# Mutating an antibody against a Halomonas histidine kinase

The target is a multi-sensor hybrid histidine kinase from Halomonas.

Target sequence (residues written without a prefix): MTLPLESLREFDIDAGLVYADGDQELYLEVLAMFHEQLTTEFAGLPQRLRTDITTDLARQAHTLKGSASSVGATHIAAAAQVIDQQIKEGKTSLEVELLDRLHASIQSALHELNSVL

Starting antibody Fv (H: for heavy, L: for light, each chain numbered sequentially): VH: QVQLQESGPGLVKPSETLSLTCTVSGGSIDFRLYKWTWIRQSPGKGLEWIGHILPKTKTYYNPSLKSRLTISIDTSKTQFSLKLSSVTAADTAIYYCVRKELLTYGIIWGQGTMVTVSS VL: DIQMTQSPSSLSASVGDRVTITCQASQDVDDYLNWYQQKPGKAPKLLIYDIDNLETGVPSRFSGSGSGTDFTFTISSLQPEDIATYFCQHNGKGVSAFGGGTKVEIK

Co-folded model of the target and the binder:
Amino acid sequence: MTLPLESLREFDIDAGLVYADGDQELYLEVLAMFHEQLTTEFAGLPQRLRTDITTDLARQAHTLKGSASSVGATHIAAAAQVIDQQIKEGKTSLEVELLDRLHASIQSALHELNSVL
Amino acid sequence: QVQLQESGPGLVKPSETLSLTCTVSGGSIDFRLYKWTWIRQSPGKGLEWIGHILPKTKTYYNPSLKSRLTISIDTSKTQFSLKLSSVTAADTAIYYCVRKELLTYGIIWGQGTMVTVSS
Amino acid sequence: DIQMTQSPSSLSASVGDRVTITCQASQDVDDYLNWYQQKPGKAPKLLIYDIDNLETGVPSRFSGSGSGTDFTFTISSLQPEDIATYFCQHNGKGVSAFGGGTKVEIK
């Protein structure tokens, strides 16, 4: 038995279901994987981006942008897109407000995913 | 670490069914967020995606092959397979099995196996 | 169906030359465009994912660019070990397609 996905505010369900070819069971599995990514490979990423931006951090930011876009996590995707673009433009430091926005979006998404997974 | 190995007949007669198995070692096959993929490569046409399966979900096929193609997975044997019916000389290729991660860029290729369609 | 048209089909260049390979999709493929290198007798190796991102361990002389339907792969200074066939690939959510490949040789 699954909880109604329409209750999620941090996820554009229609966009995420396009990724899953309309398969709601697959979409729930994709959300579970994204939850795992947020708690493992992306854990603390906004804080780590406050320091020197290494090639590995740049790769993580880009991967977060792609994963978030695919699952419909629109607030995370929007913040990660700006970060990804600024890193590709060669910026050596990122705005604190942007990183705080990414952090808040990740925490809000984690809170919602914990309630439905 | 995880390894993929293709197996099956190297020679198949025209109009018969090509059947290949990919054996996965050093890891599980039931993790639902891997795309278990078949790709082939012919001398004249290069690389061609055949299809993939995610465990317990939908199977995805190249439209040009879909009417002749079945991909299946056997989690108890840690294997996934390809069946391509009604083969012709155009199906002669090296066949690869491949594990792709769904949300990230990890990819593992098998060694490839040559299949020749000939009388 | 998305078709990927890759050109040229082959090229010869000298060590140190800039090499450019193009790939055109029959429709917009968004960011899902990858580049692979394949040496004889081996499986393809991912070099560049999502247009312009280098895979781990890939030398910086390799790069990608483009958007929409038109994409470019560049080797800024060709090295002897770069003799290979190069493929573009659209890796969509349900379906995938490869370009026809470009065989790169040293003069």

Nothing here is measured in a lab: all structures and changes in binding are computed predictions.

## 1. What do H:L33K and L:Y32D do?

Prediction: Binding is improved, and this mutant becomes the parent, the design that later mutations build on. In CDR-H1, H:L33 rests against the target's helical residues E29, V30 and M33. Lysine keeps the M33 contact and adds a salt bridge to E36, plausibly a good use of its long stem and charged tip. Nearby, H:K56 pairs with E25. L:32 stays off the target in both forms, though an indirect contribution is possible.

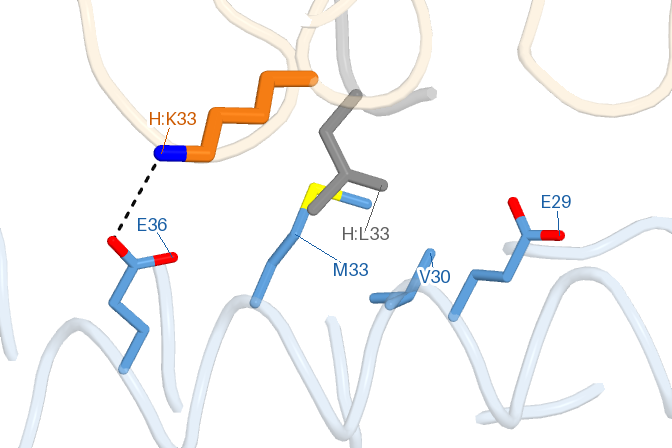
H:L33K beside E29, V30, M33 and E36, with the old side chain gray, the new one orange and target residues blue. The close-ups each come from a single predicted structure, whose polar contacts are dashed; only those that persist from model to model count as bonds in the text.

## 2. How do H:K33M, L:D52W and L:E55Y fare?

Prediction: Binding is sharply reduced, so the parent stays. Each mutation removes a charge used in a salt bridge: H:K33 with E36, and in CDR-L2, L:D52 with K88 and L:E55 with R59. Losing these pairs is a likely cause, but the mutant cannot be placed reliably on the target.

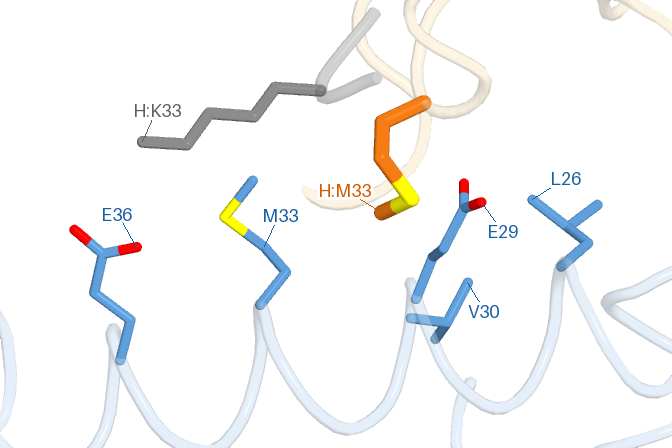
H:K33M with the target's L26, E29, V30, M33 and E36.

## 3. What happens with H:L103T and L:Y49Q?

Prediction: This pair greatly reduces binding and is dropped. In the parent, H:L103 of CDR-H3 nestles among V30, M33, F34 and Q37, while the framework residue L:Y49 leans on H62. A shorter, more polar threonine probably suits the leucine's largely hydrophobic site poorly, although the mutant's structure is too uncertain to show it.

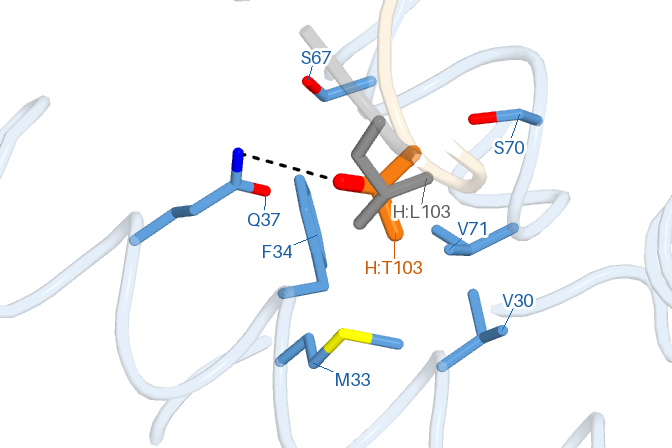
H:L103T among the target's V30, M33, F34, Q37 and S67.

## 4. What about H:Y105N with L:Y49P?

Prediction: Binding is reduced, and neither mutation is kept. The CDR-H3 tyrosine lies against H62 and T63, and L:Y49 also meets H62. Neither replacement holds on to the target. Removing both rings from this helix may be the cost, and proline could also strain the framework.

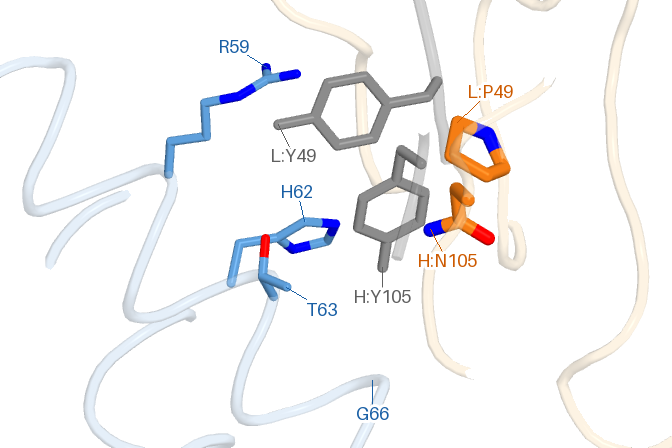
H:Y105N and L:Y49P near the target's R59, H62 and T63.

## 5. What comes of H:L102D and L:D50H?

Prediction: A large reduction in binding leaves the parent in place. H:L102 in CDR-H3 touches Y19 and M33, nonpolar surfaces that would offer a charged aspartate little. L:D50H also replaces a CDR-L2 side chain that hydrogen-bonds to H62. With no dependable model of the complex, either could be responsible.

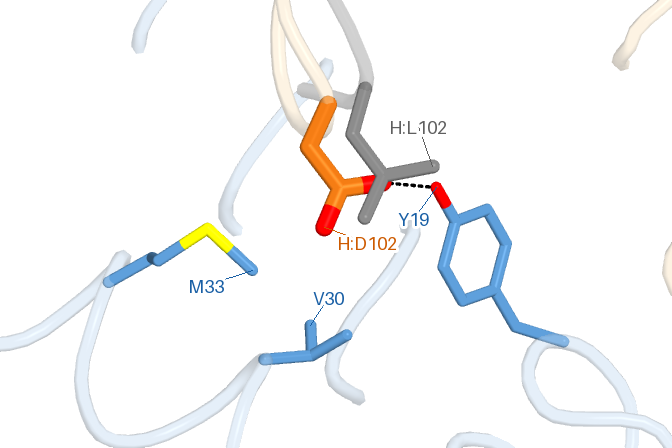
H:L102D beside the target's Y19, V30 and M33.

## 6. How do H:L103S and H:T104H affect binding?

Prediction: It is reduced, and the parent stands. Serine only grazes T63 and S67, giving up leucine's place against V30, M33 and F34, while histidine loses threonine's contact with T63. The antibody shifts, and H:K33 trades E36 for E41. This suggests that the tip of CDR-H3 helps position the whole binder.

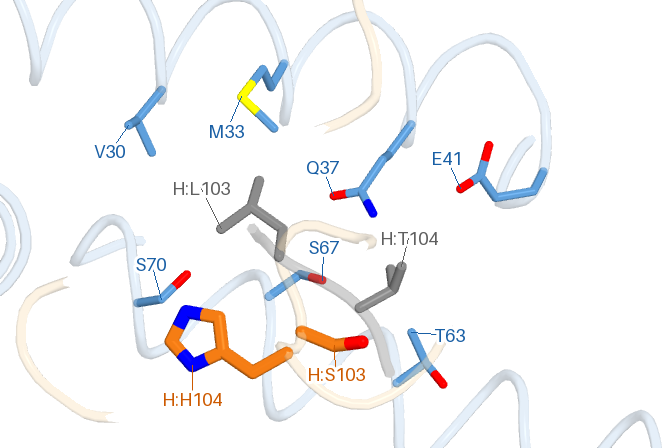
H:L103S and H:T104H with the target's V30, M33, Q37, E41, T63 and S67.

## 7. What do H:K33W, H:T104Y and L:K93Y do together?

Prediction: Together they reduce binding and are set aside. Both tyrosines find new partners: H:Y104 hydrogen-bonds to Q37 and E41, and L:Y93 in CDR-L3 settles against Y19, A20 and S70. But tryptophan, while still touching M33, loses the E36 salt bridge, and the bridges from H:K56 to E25 and H:K58 to D21 also disappear. The added aromatic contacts apparently cannot make up for these losses.

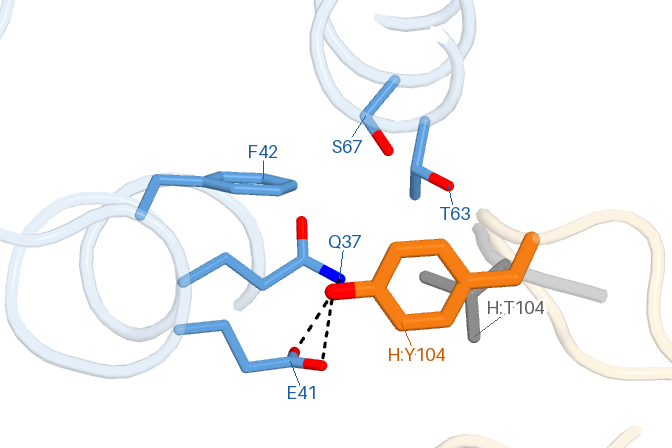
H:T104Y near the target's Q37, E41, F42 and T63.

## 8. Where do L:D50T, L:L54A and L:E55Q lead?

Prediction: They lead to reduced binding, so the parent is retained. All three CDR-L2 positions let go of the target, ending the L:D50 hydrogen bond to H62, the L:L54 backbone hydrogen bond to R59 and the L:E55 salt bridge to R59. The loop's acids seem well matched to this basic helix, though no single mutation can be blamed.

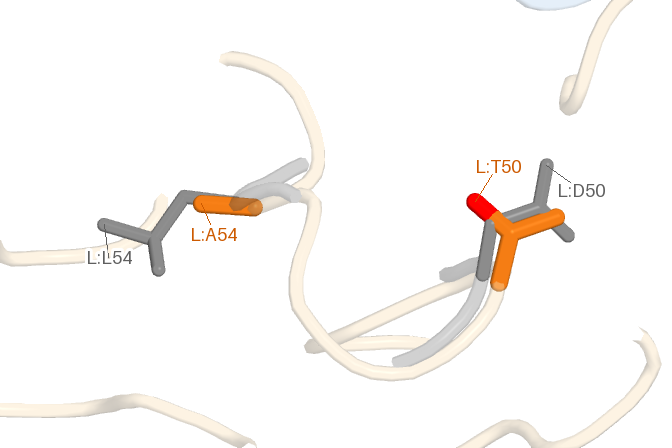
L:D50T and L:L54A with the parent overlaid on the new pose, and no target residue near enough to draw.

## 9. What is the effect of H:K56N, L:D52E and L:K93M?

Prediction: Binding is essentially unchanged, and the parent stays. In CDR-H2, asparagine exchanges the E25 salt bridge for a hydrogen bond to D23. L:E52 preserves the charge pairing with K88, and L:M93 lies against Y19 and L26, where lysine only brushed V18 and Y19. Some heavy-chain packing is lost, so the changes may simply cancel.

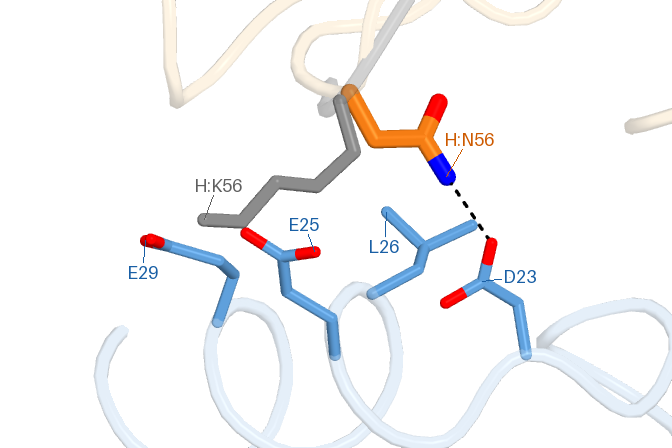
H:K56N beside the target's D23, E25, L26 and E29.

## 10. How do H:P55Y and H:G106D fare?

Prediction: Improved binding makes this the new parent. In CDR-H3, aspartate forms a salt bridge with R59 where glycine had no lasting contact, and neighboring H:Y105 gains a hydrogen bond to H62. In CDR-H2, tyrosine gives up proline's contact with L26. The new charge pair is the more obvious explanation, but the mutations are not tested apart.

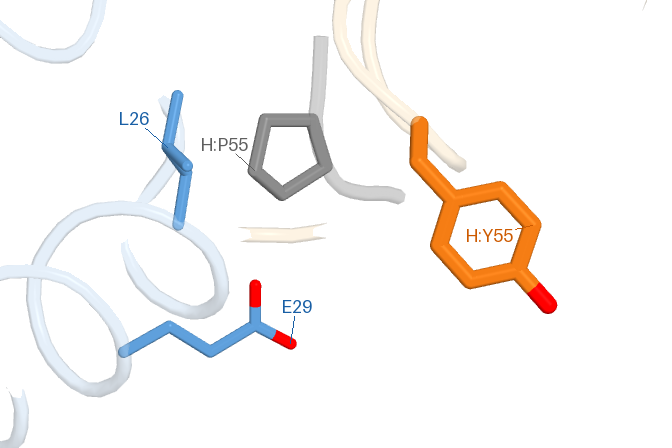
H:P55Y near the target's L26 and E29.

## 11. What does L:G94Q do alone?

Prediction: It improves binding and is carried forward. Glycine at this CDR-L3 position has no stable hold on the target, whereas glutamine reaches the loop residue D21 and hydrogen-bonds to it. The gain belongs to this mutation, probably because its amide offers a donor to the target's loop.

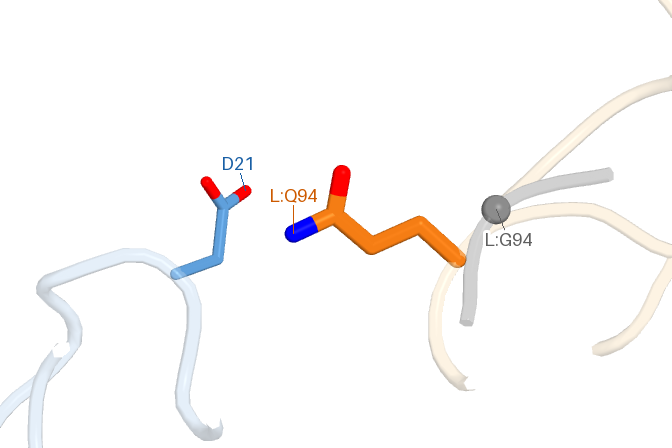
L:G94Q beside the target's D21.

## 12. What about H:L103I with H:Y105F?

Prediction: Binding is reduced, and both are discarded. Isoleucine stays in the hydrophobic site but leaves V30 for S70 and V71. Phenylalanine still lies against H62 and T63 but lacks the hydroxyl to hydrogen-bond with H62. The bond from L:Q94 to D21 goes too. Altered shape, lost hydrogen bonds or both could explain the cost of these conservative swaps.

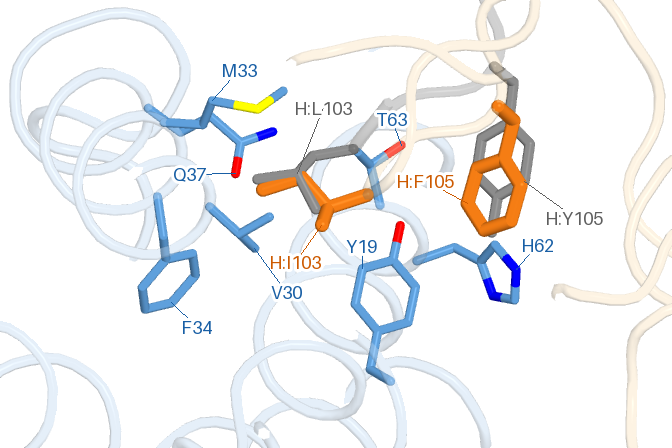
H:L103I and H:Y105F with the target's V30, M33, F34, H62 and T63.

## 13. What happens with H:E101K and L:D31E?

Prediction: The pair improves binding, giving a new parent. H:E101 in CDR-H3 sits near E41, another negative charge. Lysine removes that likely repulsion and rests against M33. In CDR-L1, aspartate hardly reaches K65, while the longer glutamate forms a salt bridge with it. Both mutations plausibly improve the match of charges.

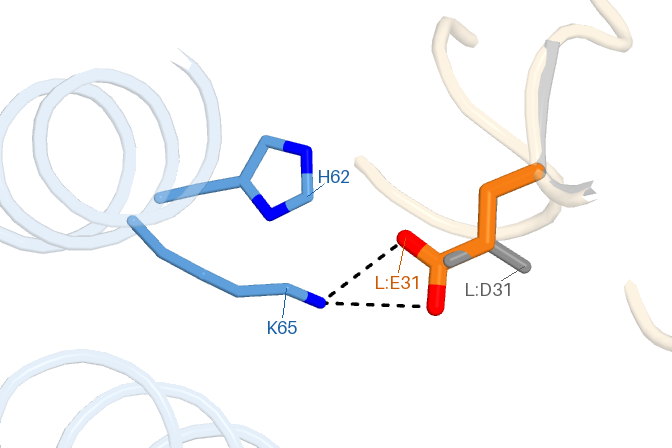
L:D31E near the target's H62 and K65.

## 14. What comes of H:L103S, L:L54S and L:Q94Y?

Prediction: Binding is strongly reduced, and none is adopted. Serine again abandons the hydrophobic site of H:L103 and merely skims T63. L:54 is off the target before and after, while L:Y94 swaps the D21 hydrogen bond for bonds to the backbone of V18, Y19 and A20. The missing leucine is the likeliest cause.

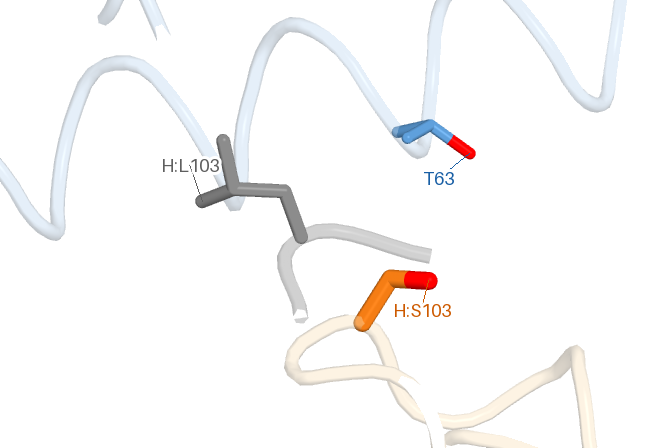
H:L103S near the target's T63, with the parent overlaid on the new pose.

## 15. How do H:L54R, H:Y105Q and L:K93P affect binding?

Prediction: It is improved, and the mutant takes over as parent. In CDR-H2, leucine scarcely meets L26, whereas arginine lies against it and hydrogen-bonds to the Y19 backbone. Proline keeps lysine's contact with Y19. H:Q105 loses tyrosine's bonds to R59 and H62, but L:N53 picks up a hydrogen bond to H62, and H:Y60 meets D21. The gains around Y19 may outweigh the lost ring.

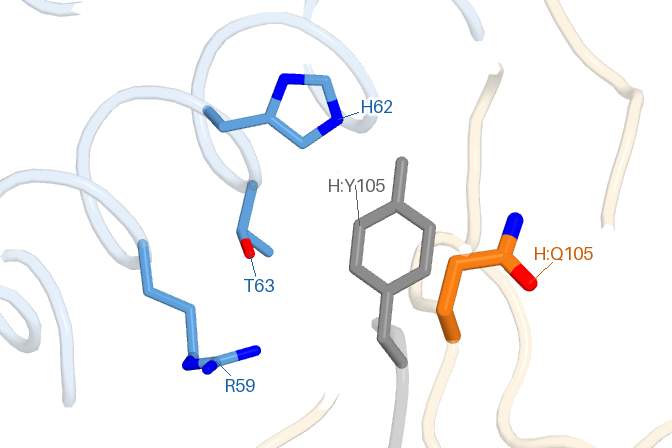
H:Y105Q with the target's R59, H62 and T63.

## 16. What do H:K33Y, H:R54D and H:L102I do?

Prediction: They reduce binding by a wide margin, so the parent remains. Tyrosine touches A32 and M33 but loses the E36 salt bridge. Aspartate drops arginine's contacts with Y19 and L26 and brings negative charge toward an acidic region. Isoleucine preserves the V30 and M33 contacts, making the lost positive side chains the stronger suspects.

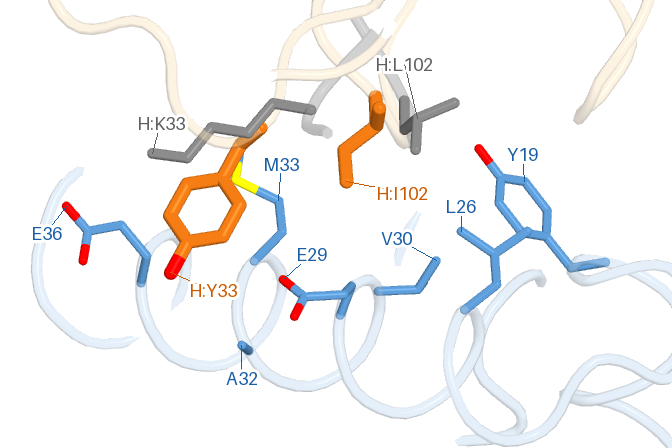
H:L102I and H:K33Y near the target's V30, A32, M33 and E36.

## 17. What is the effect of H:L102M and L:L54D?

Prediction: Binding is about unchanged, and the parent is kept. Methionine maintains leucine's contacts with V30 and M33 and extends to L26, consistent with a site that accepts different hydrophobic shapes. L:D54 loses the backbone hydrogen bond to R59 and only brushes it, despite their opposite charges.

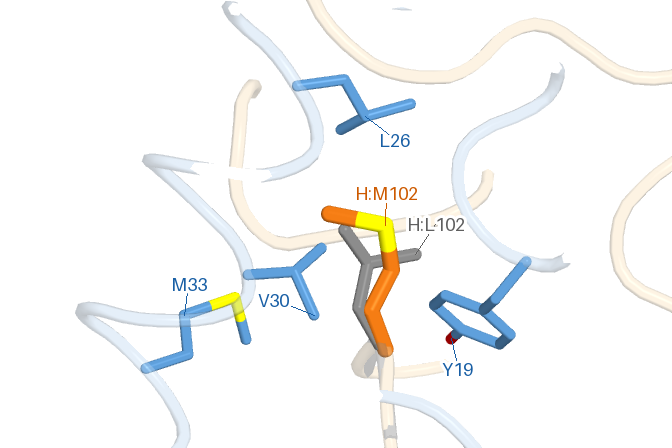
H:L102M among the target's Y19, L26, V30 and M33.

## The resulting design

Mutant 15 is the best overall, with predicted binding greatly improved over the start. It carries H:L33K, H:L54R, H:P55Y, H:E101K, H:Y105Q, H:G106D, L:D31E, L:Y32D, L:K93P and L:G94Q.

Final sequence: VH: QVQLQESGPGLVKPSETLSLTCTVSGGSIDFRKYKWTWIRQSPGKGLEWIGHIRYKTKTYYNPSLKSRLTISIDTSKTQFSLKLSSVTAADTAIYYCVRKKLLTQDIIWGQGTMVTVSS VL: DIQMTQSPSSLSASVGDRVTITCQASQDVDEDLNWYQQKPGKAPKLLIYDIDNLETGVPSRFSGSGSGTDFTFTISSLQPEDIATYFCQHNGPQVSAFGGGTKVEIK

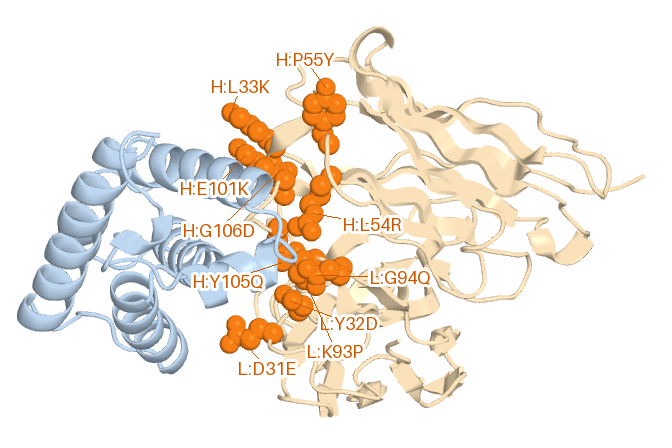
The final complex, with the target pale blue, the antibody pale orange and side chains that differ from the start as orange spheres.

## What this target wants

The predictions favor a hydrophobic CDR-H3 tip, with H:L103 seated among Y19, V30, M33, F34 and V71. Every mutant replacing that leucine fares worse, though each carries other mutations. Beside it, H:102 appears to accept leucine or methionine.

Around this center, the models favor matched charges. The acidic side takes lysines, H:K33 for E36 and H:K58 for D21. The basic side takes acids: L:E31 for K65, L:D52 (or glutamate) for K88 and L:E55 for R59. Hydrogen bonds complete the interface, from L:D50 and L:N53 to H62, and from the long polar H:R54 and L:Q94 to the stretch around Y19.

The predictions argue against small polar residues at H:103, acids at H:54, H:101 or H:102, stripping charge from CDR-L2, and trading salt bridges for aromatic bulk. Most of these lessons come from combined mutations, so the overall pattern is firmer than any single position's share in it.